# Minibinder substitutions against an Immunity protein 35 domain-containing protein

The target is an Immunity protein 35 domain-containing protein.

Target sequence: MQLEKELDIAEISAALHPKRRIVVLQREDGLYTYAEQYHYVSHYEGKIIAEGWATLPSDDIFSTSEIAETEGRAAFSRRYGVAY

Starting binder: NKLKKLIEFFYYNPGIRKFKRFIYNEVKKMGLDFESLKREIRRLFSDLSKLEQDEIIGMFEALFREYQ

Predicted structure:
Amino acid sequence: MQLEKELDIAEISAALHPKRRIVVLQREDGLYTYAEQYHYVSHYEGKIIAEGWATLPSDDIFSTSEIAETEGRAAFSRRYGVAY
Amino acid sequence: NKLKKLIEFFYYNPGIRKFKRFIYNEVKKMGLDFESLKREIRRLFSDLSKLEQDEIIGMFEALFREYQ
């Protein structure tokens, strides 16, 4: 999978990890998918030892990045009840 | 409960590859497949919202896809 586009960060206060975004990914076969990501900060013994974006599973496949983006925005808006 | 604490550990400390492999191995040692783990998450975290439970489940789904 290769990163094609990062969409805007949304703040989903109801989520356990509230900083969320959709990314558009290009698959090895050249087709596209979207995935939801969350921002994490991981601690060990009181110190930050990792932070970054984790990718949730993605299953839907699209012919263009533009369609993947549109479908990803719609799915995110539907899931959280927000404009995205 | 050892399983609940393990799930909470992963939730608080995602994204560390050594911890991810450790957590996956511990869940497998308990004899849990992903479908059984989903049921346990809903039971153990019944005080959380469905959205929050689904979030934890999604984190573990990604983990299982990585190490299966």

All structures and outcomes here are computed predictions, not laboratory measurements.

## I56R

Q: Binder I56, in helix 4, rests against target L16. How does arginine compare with the parent, the best design so far?

A: The mutant ranks far worse, and no reliable complex is modelled. A long, charged side chain probably suits the nonpolar leucine poorly.

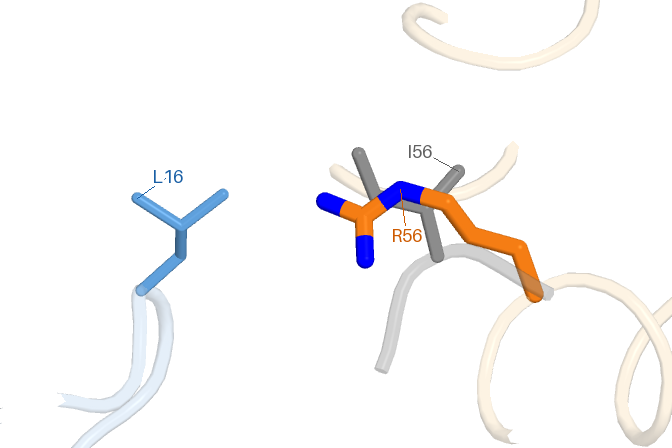
I56R beside target L16, with the old side chain gray, the new one orange and target residues blue. In every panel, a dashed line is a polar contact in that particular model; the text counts only contacts that most of the models share.

## R65K

Q: Binder R65, in helix 4, touches target P57 and forms a salt bridge with target D59. Can lysine stand in?

A: The substitution is predicted to be strongly deleterious, leaving the binder's placement uncertain. The charge is kept, so arginine's reach or its broad hydrogen-bonding tip may matter.

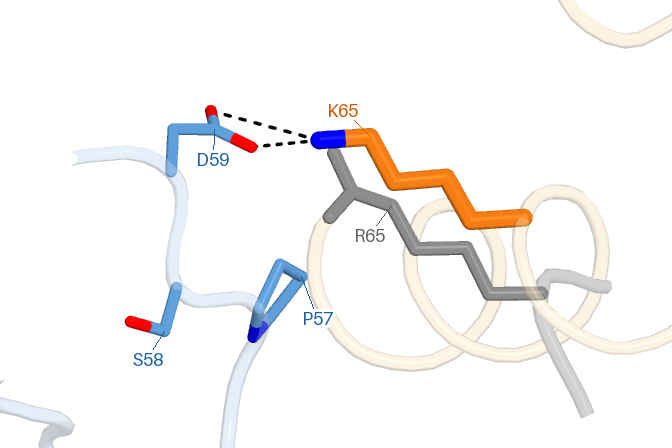
R65K with target P57, S58 and D59.

## Y11I, P14V and E55M

Q: Binder Y11 (helix 1) contacts target L16 and H17, and binder P14 (loop) meets target H17, Y38, Y40 and S42. Binder E55 (helix 4) touches target A15, hydrogen-bonds to the target backbone at L16 and H17, and pairs with target R20. What if they become isoleucine, valine and methionine?

A: This mutant ranks far worse and yields no dependable pose. Losing proline's rigidity or glutamate's polar bonds could be responsible, but the effects are not separated.

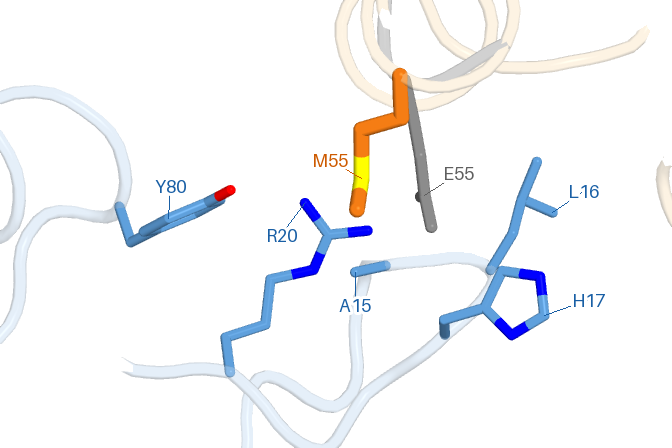
E55M, overlaid on the parent's pose, with target A15, L16, H17 and R20.

## Y11I

Q: Binder Y11 lies against target L16 and H17, and its backbone hydrogen-bonds to that histidine. What does isoleucine alone do?

A: It ranks far better and becomes the parent. I11 keeps the backbone bond but gives up the packing. Binder N13 loses its hydrogen bond to target H43, and binder P14 its contacts with target H17 and S42. These losses do not explain the gain, though a smaller side chain may let the binder settle more easily. The previous mutant's drop therefore seems to involve P14V, E55M or both.

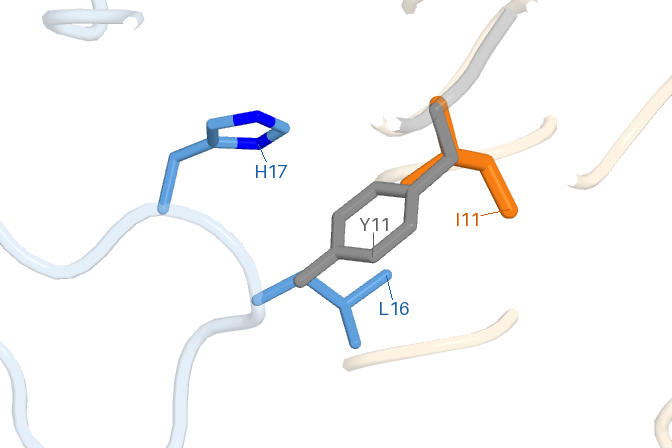
Y11I with target L16 and H17.

## R65H

Q: Binder R65 still contacts target P57 and D59. How does histidine fare?

A: It ranks worse than the parent. H65 touches the proline but forms no salt bridge, presumably because histidine is shorter and mostly uncharged.

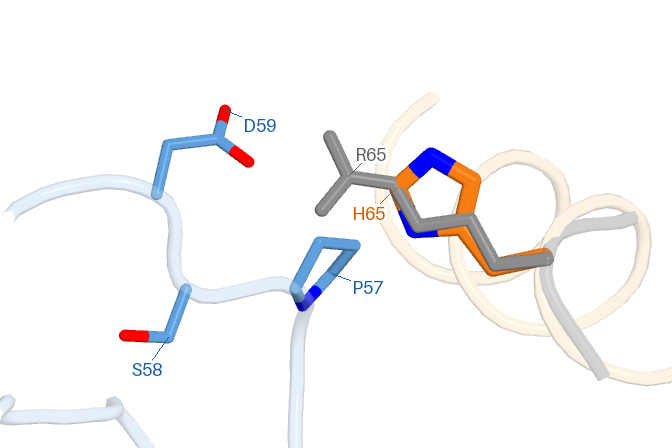
R65H near target P57, S58 and D59.

## L51E

Q: Binder L51, in helix 4, nestles against target A14 and Y80. What happens with glutamate?

A: The change is predicted to be deleterious. E51 makes no lasting target contact, likely because a carboxylate prefers water to this largely nonpolar patch.

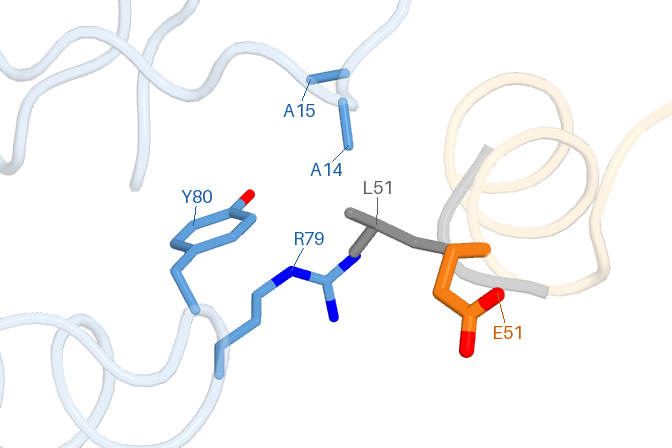
L51E with target A14, A15, R79 and Y80.

## G15Y

Q: Binder G15, in the loop, only grazes target Y40. What is the effect of tyrosine?

A: The mutant ranks far worse, even though Y15 packs against target Y40 and A54. The added contacts do not account for this; the loop may need glycine's small size or backbone freedom.

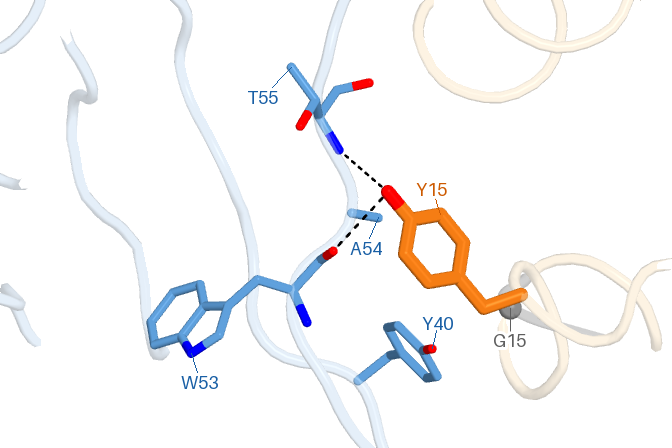
G15Y with target Y40, W53, A54 and T55.

## Y67F

Q: Binder Y67, in helix 4, has no persistent contact with the target. Does removing its hydroxyl matter?

A: The substitution is predicted to be neutral, and the parent stays. F67 does not engage the target either, which probably explains the result.

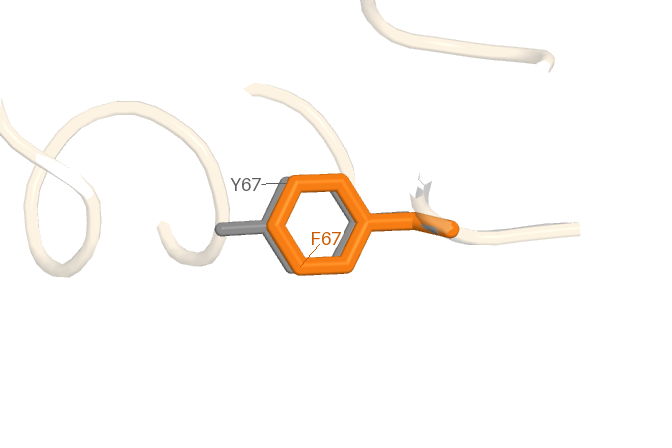
Y67F, with no target residue close enough to draw.

## G15Y, E52F and A62L

Q: Binder G15 brushes target Y40, while binder E52 and A62, in helix 4, touch target L16 and P57 respectively. How do three bulkier residues fare?

A: Together they rank far worse, with no trustworthy placement. G15Y is strongly deleterious alone and may suffice, so little can be inferred about its companions.

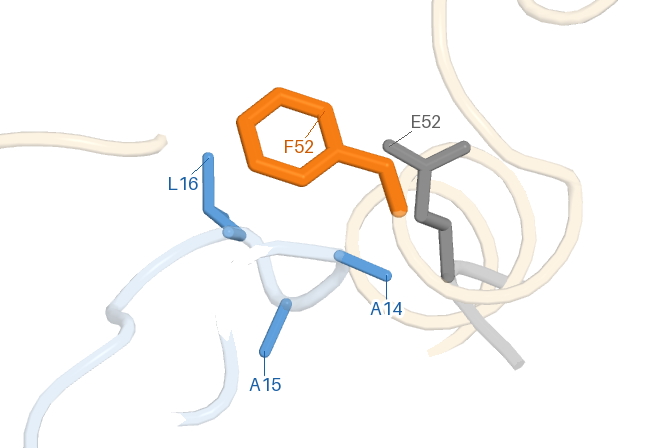
E52F with target A14, A15 and L16.

## A62Y

Q: The methyl group of binder A62 sits against target P57. What does tyrosine change?

A: The mutant ranks about the same and is not carried forward. Y62 spreads over target T55, L56 and P57, but binder E55 loses contact with target A15, and binder R65 with target P57. Gains and losses may cancel.

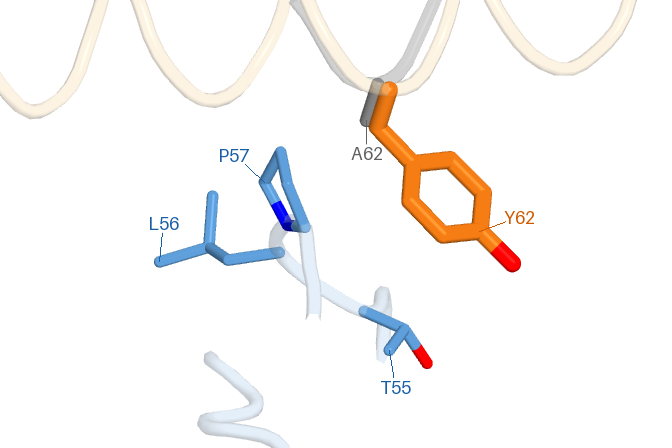
A62Y with target T55, L56 and P57.

## E52V, E55Y and R65Y

Q: Binder E52 touches target L16, while binder E55 and R65 form salt bridges with target R20 and D59. What follows from valine at 52 and tyrosine at the other two?

A: The combination is predicted to be strongly deleterious, and its pose is unresolved. Tyrosine can sustain neither salt bridge, a plausible cause, although no single substitution is isolated.

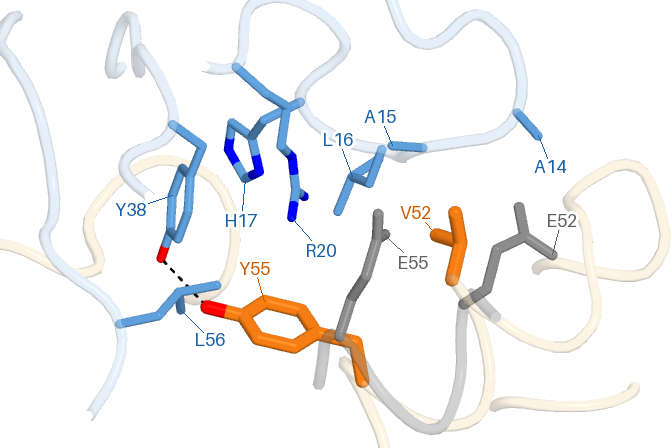
E55Y and E52V with target residues including A15, L16, H17 and R20.

## E52V, M59L and E61W

Q: Along helix 4, binder E52 meets target L16, and binder M59 meets target H17 and Y38. Binder E61 touches target P57, near the like charge of target D59. How do valine, leucine and tryptophan compare?

A: They rank far worse, and the binder cannot be placed reliably. Any relief of charge repulsion may be outweighed by a poor fit of the branched or bulky replacements.

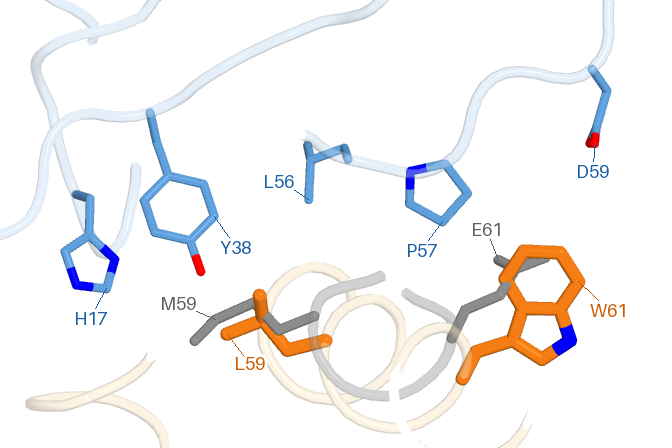
M59L and E61W with target H17, Y38, P57 and D59.

## A62G

Q: Binder A62 contacts target P57. What if its methyl group is removed?

A: This mutant ranks worse. G62 hardly reaches the proline, although binder I16 gains contact with target S42. Since tyrosine is tolerated, the position seems to need some side chain, for packing or helix stability.

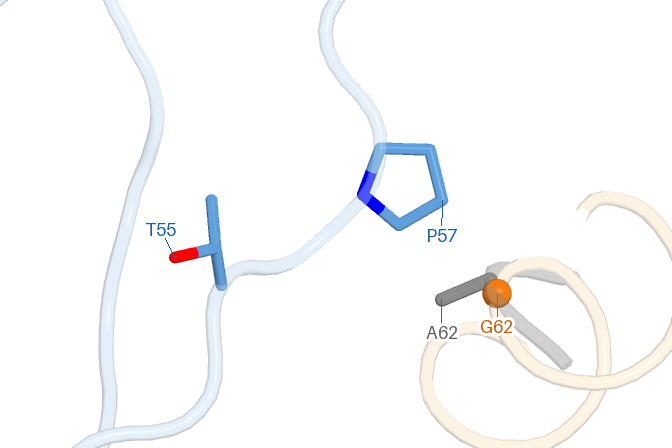
A62G with target T55 and P57.

## Y12A, I16V and E55L

Q: Binder Y12 (helix 1) hydrogen-bonds through its backbone to target S42, and binder I16 (loop) touches target I49. Binder E55 engages target A15, L16 and R20. What do alanine, valine and leucine do?

A: The set is predicted to be strongly deleterious. A12 keeps the backbone bond, while V16 only skims target S42, I49 and A50. L55 touches target A15 and R20 without glutamate's salt bridge or hydrogen bond. Elsewhere, binder I11 and F19 gain packing, while binder L51 and E52 lose some. The missing polar bonds are a likely contributor, though looser loop packing may share the blame.

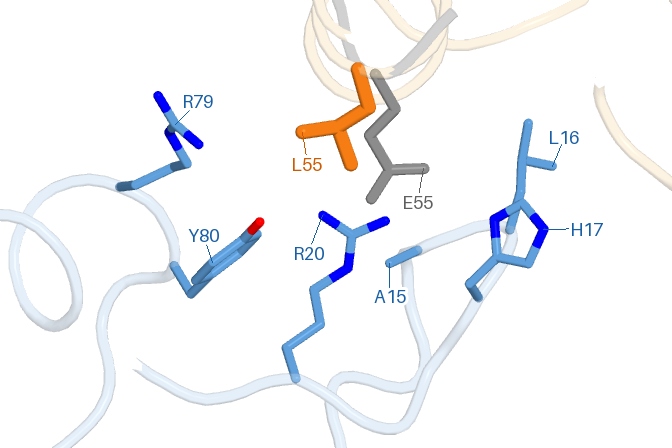
E55L with target A15, L16, H17 and R20.

## Y12F

Q: Binder Y12 bonds to target S42 through its backbone. How does phenylalanine rank?

A: It ranks about level with the parent, which is retained. F12 makes the same bond, suggesting that the hydroxyl contributes little.

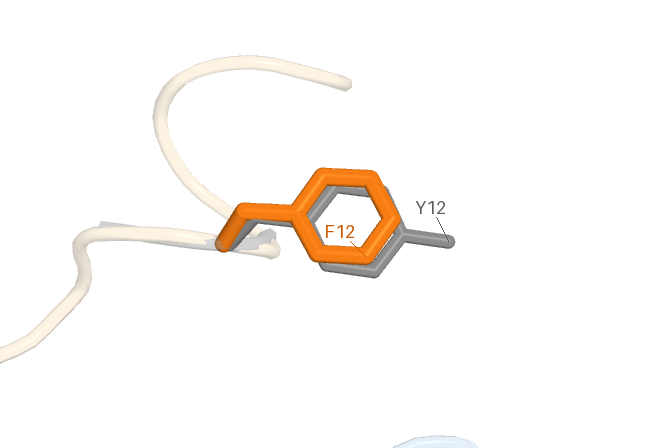
Y12F, with no target residue near enough to show.

## I11H, G15M and E52V

Q: The backbone of binder I11 bonds to target H17, binder G15 grazes target Y40, and binder E52 touches target L16. What comes of histidine, methionine and valine?

A: The mutant ranks far worse, with no convincing complex. Replacing the loop glycine may hurt, as with G15Y, but the other substitutions could also contribute.

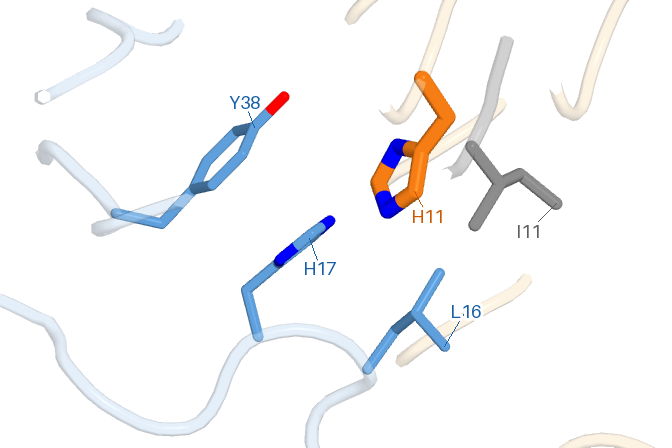
I11H with target L16, H17 and Y38.

## G58L

Q: Binder G58, in helix 4, makes only glancing contact with target L56 and P57. What does leucine do here?

A: It is predicted to be beneficial, and this mutant becomes the parent. L58 packs against both target residues, probably filling space over a nonpolar surface. Leucine also favors a helix more than glycine does.

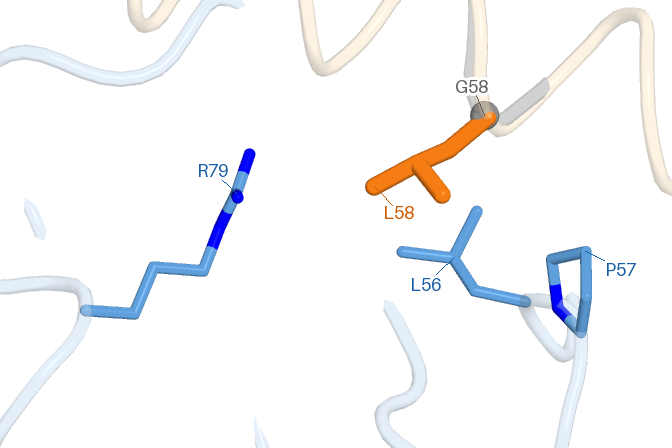
G58L with target L56, P57 and R79.

## I56V

Q: Binder I56 leans on target L16. What if it is shortened to valine?

A: The substitution is predicted to be neutral and is not kept. V56 scarcely touches the leucine. Taken with I56R, this suggests that a compact nonpolar side chain matters more than close contact.

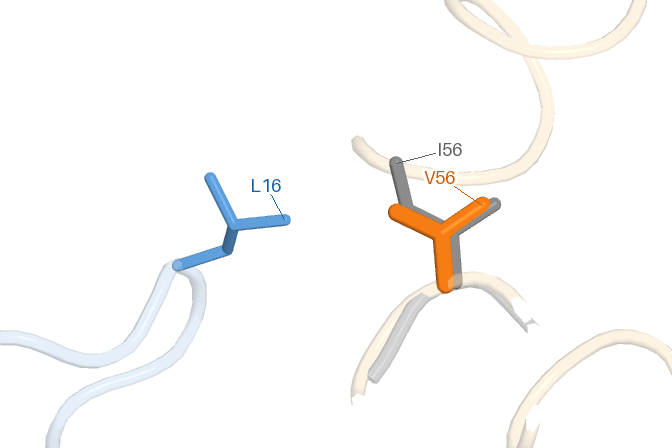
I56V beside target L16.

## Y12E, N13F and E52K

Q: Binder Y12 and the neighboring loop residue N13 both contact target S42, while binder E52 touches target L16. How do glutamate, phenylalanine and lysine fare?

A: This mutant ranks better and becomes the parent. E12 keeps the backbone bond, K52 still touches target L16, and F13 covers target S42, H43 and I49. Binder I11 gains packing against target L16, and binder M59 against target H17. The broader reach of F13 is a plausible reason, but the altered charges may also help, and none of the three is tested alone.

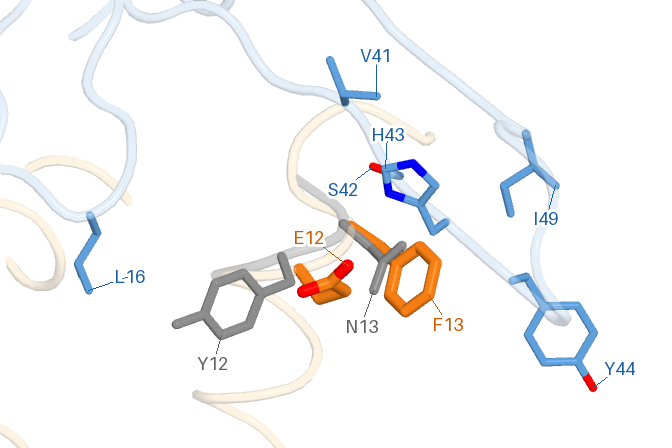
N13F and Y12E with target residues including S42, H43 and I49.

## What this target wants from a binder

The best design carries Y11I, Y12E, N13F, E52K and G58L. It ranks far better than the start, and its interface is modelled with confidence.

Final binder: NKLKKLIEFFIEFPGIRKFKRFIYNEVKKMGLDFESLKREIRRLFSDLSKLKQDEIILMFEALFREYQ

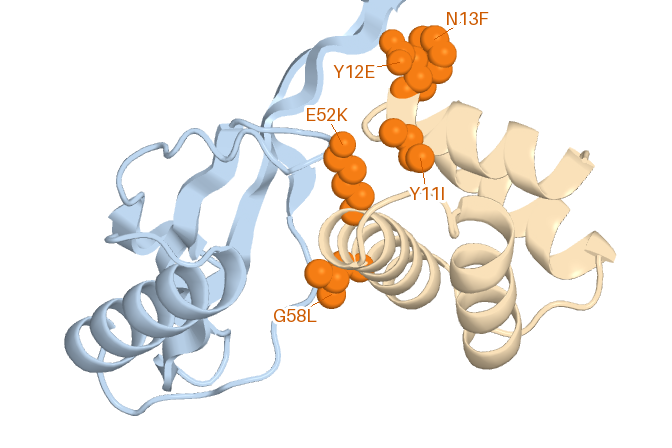
The final complex, with the target pale blue, the binder pale orange and side chains that differ from the start as orange spheres.

In binder helix 4, the predictions favor glutamate at 55, facing target R20 and the backbone of target L16, and arginine at 65, facing target D59. Nonpolar packing accompanies these charges, with leucine at 51 against target A14 and Y80, and leucine at 58 against target L56 and P57. Binder position 56 accepts isoleucine or valine, and 62 alanine or tyrosine. Binder M59 covers target H17 and Y38, though it is never varied alone.

In binder helix 1 and the loop, the predictions favor isoleucine over tyrosine at 11, and glycine at 15. Binder F13, P14 and I16 supply packing, although their separate contributions are unknown. Position 12 bonds through its backbone and appears permissive.

The predictions argue against replacing either salt-bridging residue, introducing charge at binder positions 51 or 56, adding bulk at 15, or placing glycine at 62. Extra contact does not in itself earn a better rank: enlarging a glycine is predicted to help at 58 in the helix and to hurt greatly at 15 in the loop.